The target is an ester cyclase from Cyanobacteriota.

Target sequence: MNPEDSKSILARLFDEVLTQDNQDLIDELYDESYEFIVPKLAGMTTNVVQGRENFKKRVTAFRNSFPDVVYSIDSFVSNGEIVATSFTFSGTHTNEFAGFPASNRRVDVTGIHFAQLQNGKIVKTWAGFTNIAEVLAA

Starting minibinder sequence: SRRKRRELRELRKILKLLEKMQKDYDKTVELDEKQIKKKKGDDSDEEEKELKKDRKDYRKDFNEMRDKLERMIEEVERQ

Predicted complex (target, then binder):
């Protein structure tokens, strides 16, 4: 895939799907067999979300914890197959997340997101947050 | 080129964030292992087994991310 086209898909993911909560676009942007891989944090039961429909549930659960979340891309680089992204999400922690009870504080968390694309769709993500335990426990 | 230098700078910044993420996780595991070792009996054995599995899964995922990022850096350097 053209690297600029792959970066456009990632921009839509962060802006339209995750920030604007337009989950109908998940069917457009993601492969049906999509895998979302995140290193397991305290309070989580698994490090893998298998399937696009299960990923929708994870997006909903995250939005319940941070209903005002805004994602911004800090940097992203593409080779046409992989888009490596650093991002920041900002939001208010109003419900339990990953074993941390609601702090009701505004937080900014930096994360890393590697998207693998095939046939114009996202087929796999490896993602993680830096400092999220420190931010939520503070 | 200017694009090449920018991309290498951004990829190396992401690599630093990934390395920080790994260090933070290792610290958490060390604390969890210490707490489990203070317990005795079959309950601590099951917790220790689960922690070892989680640690192995995390290292596998982390190594995959690192390998992909290092490959991308090499590809850009060859341009």
């Amino acid at each position: 895939m053209n690297p600029e086209d792959s970066k456009s898909i990632l921009a839509r993911l962060f802006d339209e799907v995750l920030t604007q909560d337009n989950q109908d676009l998940i069917d457009e942007l993601y492969d049906e067999s999509y895998e979302f891989i995140v290193p397991k944090l305290a309070g989580m039961t698994t490090n893998v979300v298998q399937g696009r429909e299960n990923f929708k549930k994870r997006v909903t659960a995250f939005r319940n914890s941070f209903p005002d979340v805004v994602y911004s891309i800090d940097s992203f680089v593409s080779n046409g197959e992989i888009v490596a992204t650093s991002f920041t999400f900002s939001g208010t922690h109003t419900n339990e997340f990953a074993g941390f009870p609601a702090s009701n504080r505004r937080v900014d968390v930096t994360g890393i997101h590697f998207a693998q694309l095939q046939n114009g769709k996202i087929v796999k993500t490896w993602a993680g947050f830096t400092n999220i335990a420190e931010v939520l426990a503070a | 080129s200017r694009r090449k230098r920018r991309e290498l700078r951004e990829l190396r910044k992401i690599l630093k964030l990934l390395e920080k993420m790994q260090k933070d996780y290792d610290k958490t595991v060390e604390l969890d292992e210490k707490q489990i070792k203070k317990k005795k009996g079959d309950d601590s054995d099951e917790e220790e087994k689960e922690l070892k599995k989680d640690r192995k899964d995390y290292r596998k995922d982390f190594n995959e991310m690192r390998d992909k990022l290092e490959r991308m850096i090499e590809e850009v350097e060859r341009q």

Every structure and binding outcome here is a computed prediction, with no affinity measurement behind it.

Round 1 tries K20E/M21D/L69M, a predicted loss against the starting design, which serves as the reference. On the binder's first helix, M21 lies against target G128, F129 and T130, whereas the short, charged D21 only grazes that area. E20 gives up a faint touch on target N131, and M69 keeps the contact that L69 makes with target F114. Binder E64 also loses its hydrogen bond to target W126. The lost methionine packing is a plausible cause, although simultaneous edits cannot be judged separately.

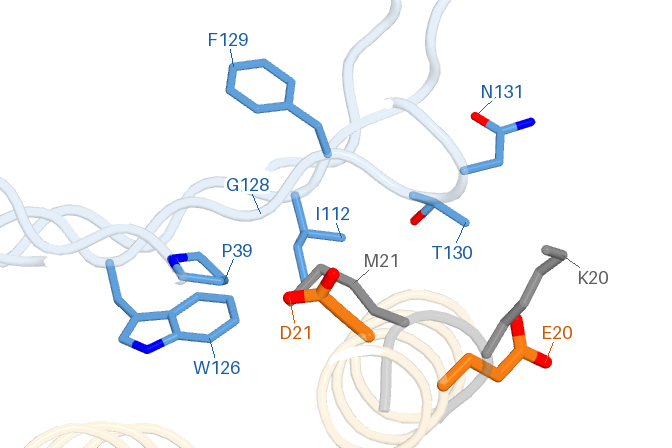
M21D and K20E near target G128, F129, T130 and N131, with old side chains in gray, new ones in orange and target residues in blue. These views use one predicted model apiece and draw its polar contacts as dashes; the text counts only contacts that most of the models share.

In round 2, E7Y/Y58V scores below the reference. Binder Y7 keeps the glutamate's contact with target V77 and adds S78. On the second helix, V58 still meets target P39, though with less surface to offer than a tyrosine, and binder M72 slips off target A84. These modest changes do not clearly explain the result.

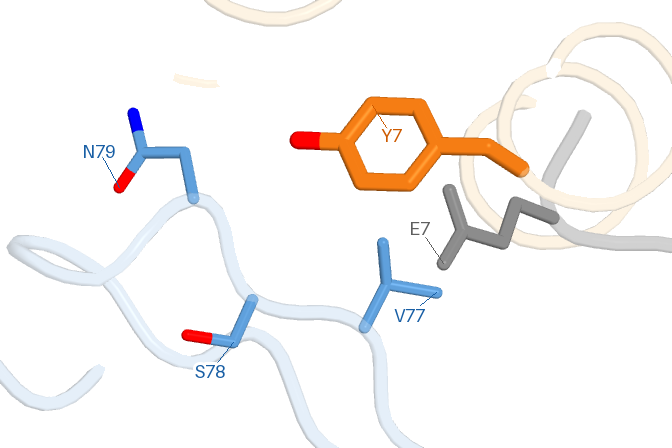
E7Y beside target V77, S78 and N79.

Round 3 brings D24Y/D61H/M72W, which is expected to be a weaker binder. Binder Y24 reaches target T130 and E134, while W72 retains the methionine's contacts with target V77, S78, I82 and A84 and adds N79. However, H61 lacks the aspartate's hydrogen bond to target N47, and the bonds from binder E64 to target W126 and from binder E75 to target N79 disappear. The extra aromatic surface may not repay the lost polar contacts.

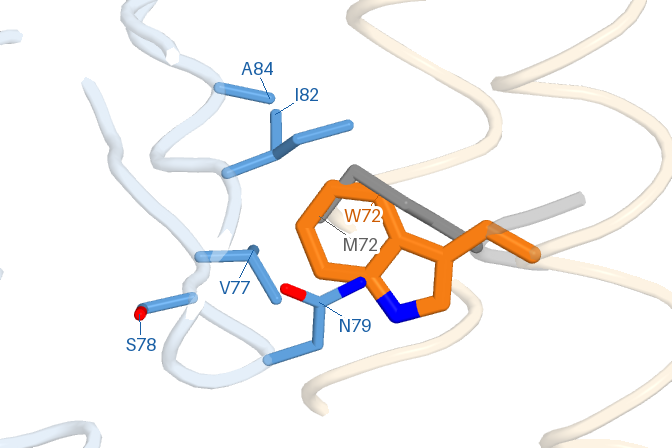
M72W among target V77, S78, N79, I82 and A84.

L17W/Y25D/Y58V, in round 4, is expected to hurt. Binder L17 rests on target T110 and I112, and the larger tryptophan keeps I112 but trades T110 for S86 and T130. Binder position 25 only brushes target K40 with either side chain, and V58 this time loses hold of target P39. Y58V has now appeared in two losses, which casts suspicion on it without isolating it.

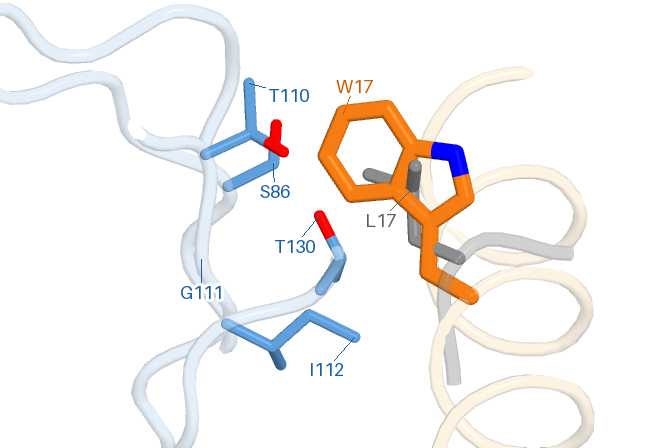
L17W near target S86, T110, I112 and T130.

Round 5, I14V/D57L/M72Q, gives a predicted loss. Binder V14, one carbon smaller than isoleucine, moves from target A84 and T85 to I112 and F114. Position 57 stays at the fringe of target N47. Binder Q72 only skims the patch around target V77, I82 and A84 where methionine sits closely. Glutamine is similar in length, but its polar amide is probably a poor match for these hydrophobic side chains.

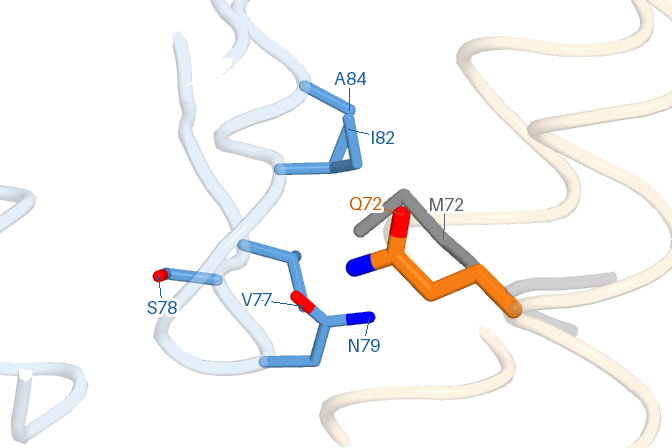
M72Q facing target V77, S78, I82 and A84.

With L11K/D61P/M65Y, round 6 scores far below the reference. Binder K11 still touches target V77, and Y65 adds target I82 and a hydrogen bond to Q116 to the methionine's contacts with F114 and W126. Binder P61 loses the bond to target N47. The whole binder also settles differently, with its E7, E10 and I14 leaving target V77, S75 and T85, respectively. Proline cannot donate a backbone hydrogen bond and may distort the second helix, though the bulkier tyrosine could also displace it.

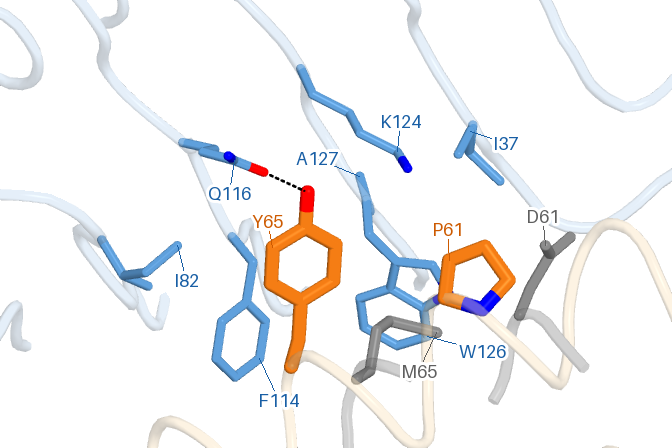
M65Y and D61P near target I37, I82, F114, Q116 and W126.

Round 7 tests M21Y/D54I and scores about level with the reference, which stays in place. Binder Y21 covers target G128, F129 and T130 as methionine does, and extends to P39 and I112. I54 forfeits the aspartate's salt bridge to target K40, while binder Y25 gains a hydrogen bond to that lysine's backbone. A gain and a loss may be cancelling, or neither edit may matter much.

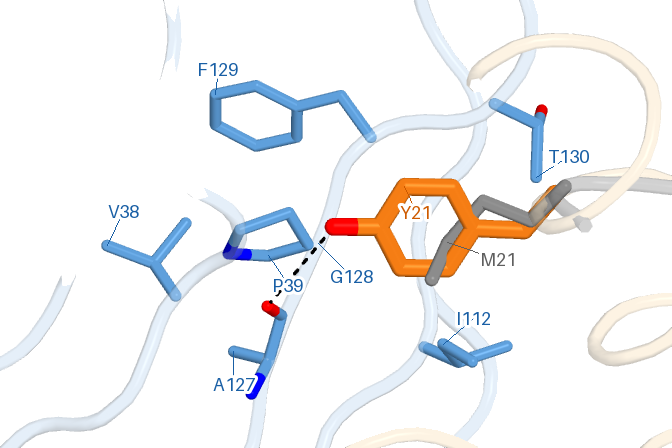
M21Y against target P39, I112, G128, F129 and T130.

The I14V/D61E design of round 8 is expected to be a weaker binder. As in round 5, binder V14 leaves target A84 and T85 for I112 and F114. The longer E61 stays on target I37 but hydrogen bonds to W126 in place of N47. Seeing the same rearrangement in two losses suggests that isoleucine fits position 14 better than valine.

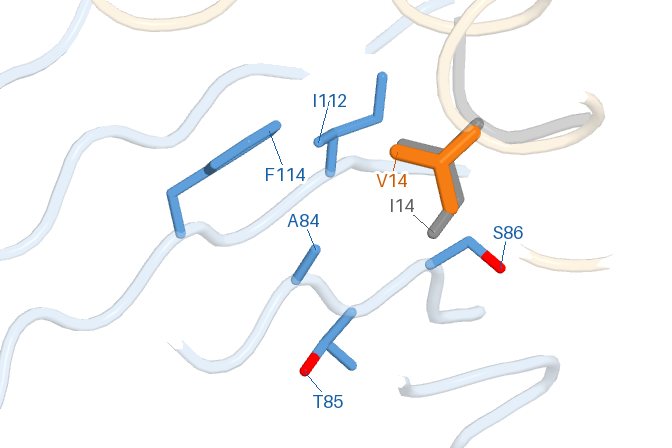
I14V among target A84, T85, I112 and F114.

Round 9 makes D24F/M72S, a large predicted loss. Binder F24 finds little to hold, merely brushing target F129 and T130. S72 is too short to keep any of the methionine's contacts. The binder moves, and its first helix loses the same contacts with target S75, V77 and T85 as in round 6. This hints that M72 helps seat both helices.

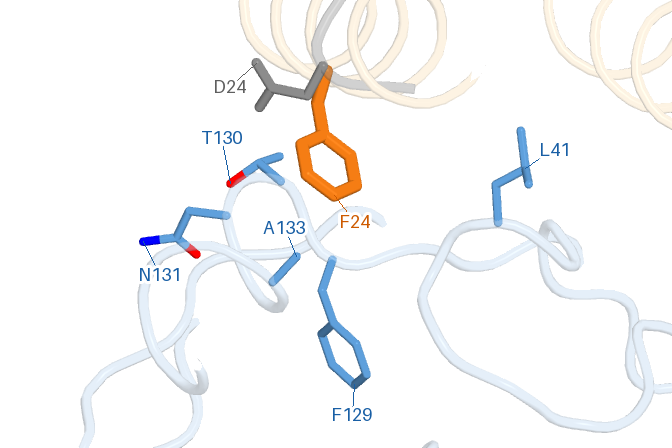
D24F near target F129, T130 and N131.

In round 10, E10Q/I14W/L18F is expected to hurt. Binder Q10 loses the glutamate's hydrogen bond to target S75. W14 bonds to S75 instead and spreads over target F76, A84, T85, S86 and I112, while F18 adds target F114 to the leucine's contact with I112. Further along, binder L31 and Q35 pick up contacts too. These additions do not explain a loss, though two large rings might crowd the helix against the target's strands.

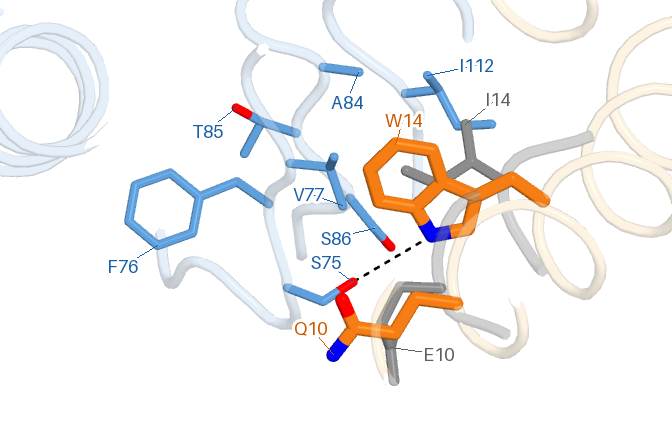
I14W and E10Q near target S75, F76, A84, T85 and S86.

L18K/L69K scores below the reference in round 11. Binder K18 still reaches target I112, but K69 no longer holds target F114. Other contacts reshuffle, with binder M21, for example, leaving target T130. Both edits put a charge where leucine faces a hydrophobic side chain, and shielding a charge from water is likely to be costly.

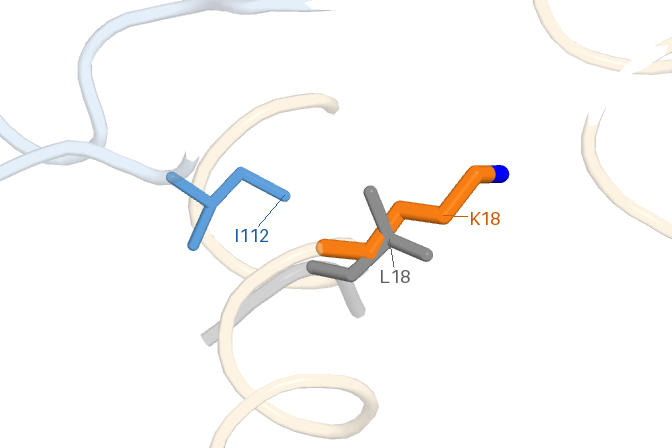
L18K beside target I112.

Round 12 introduces D24E/Y58Q, a predicted gain, and this design becomes the reference. With one more methylene, binder E24 settles against target N131, which aspartate scarcely reaches. Q58 exchanges the tyrosine's contact with target P39 for a hydrogen bond to the backbone of K40, something the valine tried earlier cannot make with its side chain. Binder F62 now meets P39, and binder L17 gains target T130. Either edit, or both, could account for the improvement.

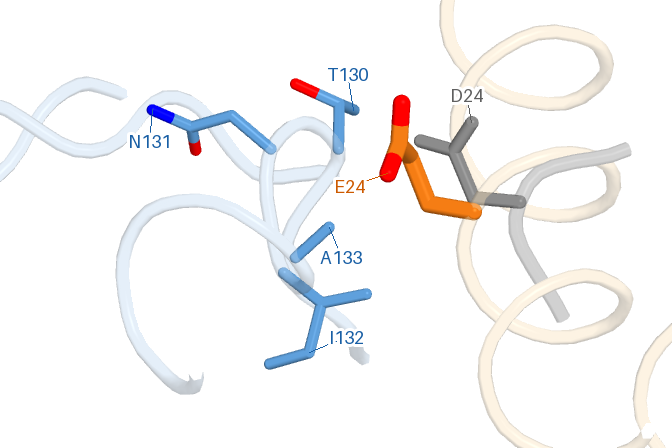
D24E beside target T130, N131, I132 and A133.

Round 13 adds L15K/Q58R to the new reference, with essentially no predicted change, and neither edit is kept. Binder position 15 makes no lasting contact as leucine or lysine. R58 preserves the hydrogen bond to the backbone of target K40 and also touches P39. Position 58 therefore seems to accept more than one long hydrogen-bond donor.

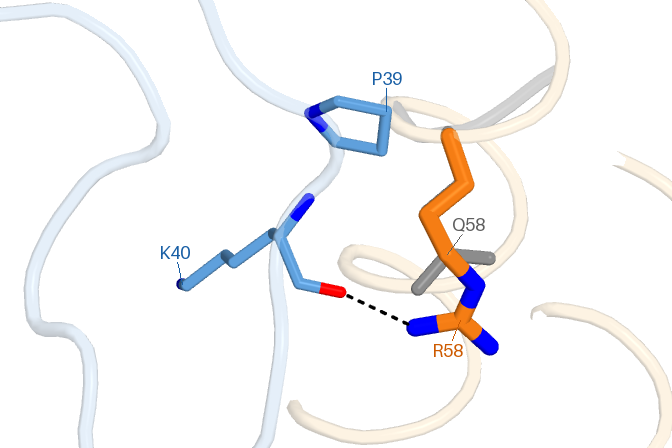
Q58R next to target P39 and K40.

D57I/D61V/K68L, in round 14, is expected to be a stronger binder, and all three edits join the reference. Binder I57 leans on target K40, where aspartate has no stable contact. V61 gives up the hydrogen bond to target N47 and nestles against I37, V38 and P39. L68 keeps the lysine's contacts with target I82 and W126 and adds F114. Replacing three charged side chains probably gives the second helix a better match to this largely nonpolar surface, although the share of each edit is unknown.

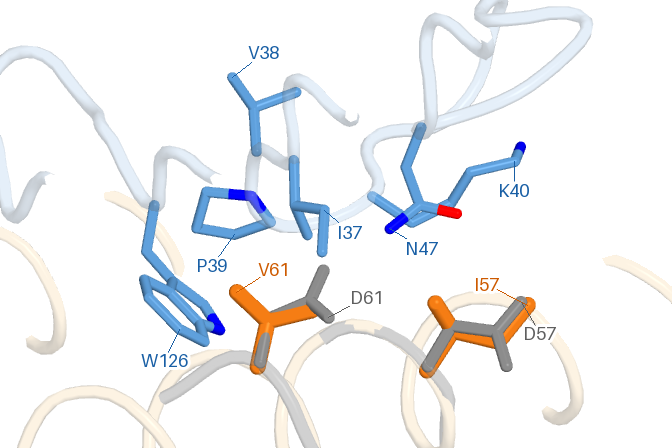
D61V and D57I near target I37, V38, P39, K40 and N47.

Round 15 tries L11F/M72H/E75D and scores far below the reference. Binder F11 meets target V77 just as leucine does. H72 hydrogen bonds to target N79 and keeps I82, but abandons V77, S78 and A84, while the shorter D75 loses the glutamate's bond to N79. Binder I14 and L17 also lose target T85 and T110, respectively. The new hydrogen bond appears to be poor compensation for uncovering the hydrophobic patch.

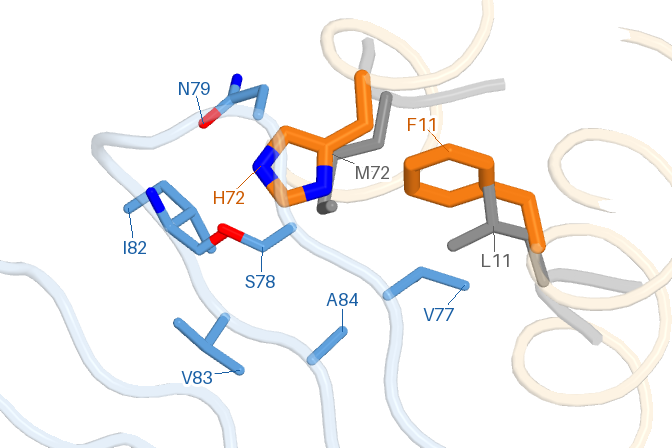
M72H and L11F around target V77, S78, N79, I82 and A84.

For round 16, E10Q/Q35E is expected neither to help nor to hurt, so the reference stands. Binder Q10 lies against target S75 and V77 as the glutamate does, and position 35 remains out of contact. The charge at position 10 seems dispensable in this design.

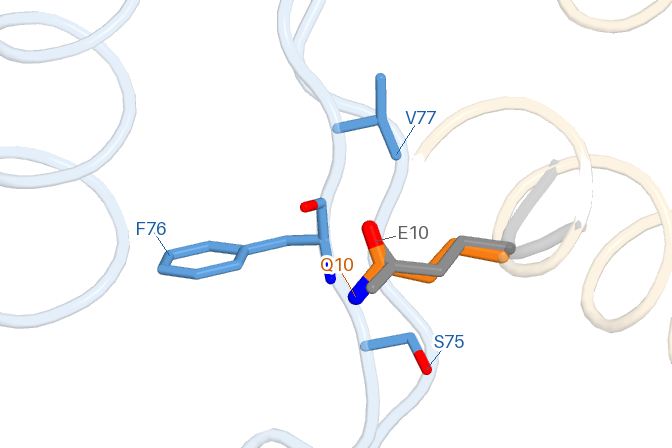
E10Q beside target S75, F76 and V77.

In round 17, Y25L/M72S produces a large predicted loss. In the reference, binder Y25 rests on target P39 and L41, and leucine holds neither. S72 again vacates the patch around target V77, I82 and A84. Binder Q58 also loses its bond to the backbone of target K40, and binder M65 leaves P39. Both edits remove packing, so both may contribute.

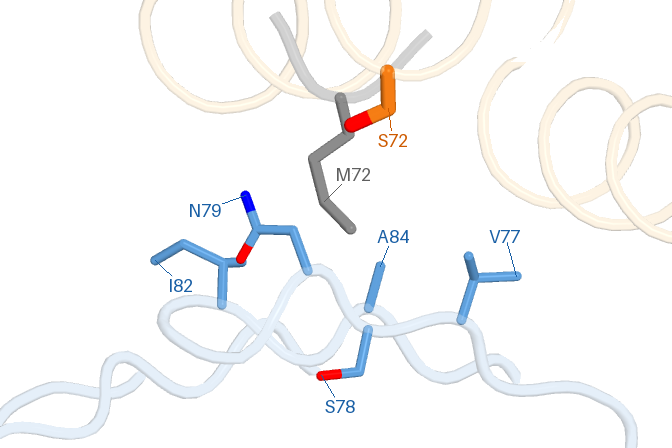
M72S facing target V77, S78, I82 and A84.

The best design overall is the one from round 14, which carries D24E/D57I/Y58Q/D61V/K68L. It is expected to be a stronger binder than the start, and its interface is modelled with confidence.

Final sequence: SRRKRRELRELRKILKLLEKMQKEYDKTVELDEKQIKKKKGDDSDEEEKELKKDRKIQRKVFNEMRDLLERMIEEVERQ

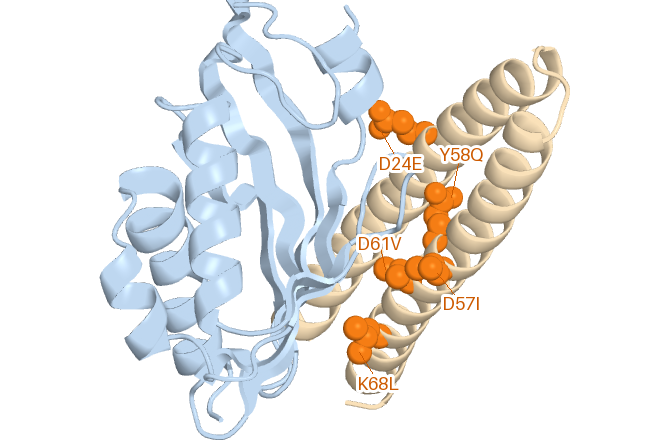
The final complex, with the target in pale blue, the binder in pale orange and the side chains that differ from the start as orange spheres.

The predictions favor a binder that lays medium-sized hydrophobic side chains across the target's strands. On the binder's first helix, L11 covers target V77, I14 covers A84 and T85, and L17, L18 and M21 gather around I112, with M21 extending to G128 through T130. Tyrosine may also serve at position 21. On the second helix, M65, L68 and L69 share target F114, and M72 spans V77, S78, I82 and A84. Every design that replaces M72 scores lower, although each carries other edits too. Around target I37 to L41, the favored arrangement is valine at binder position 61 and isoleucine at 57, with aromatic rings at 25 and 62.

At the edges, the predictions favor polar side chains with enough reach. Glutamine or arginine at binder position 58 bonds to the backbone of target K40. In the final model, binder E24 accepts hydrogen bonds from the backbone of target N131 through E134, where a helix begins and a negative charge is well suited. Binder D54, E64 and E75 pair with target K40, W126 and N79, respectively, though the D54 salt bridge may be expendable.

The predictions argue against charges at binder positions 18, 21 and 69, small or polar residues at 72, valine at 14 or 58, and proline within the second helix. Tryptophan at 14, 17 or 72 touches more of the target yet appears only in predicted losses, so a close chemical fit seems to count for more than bulk.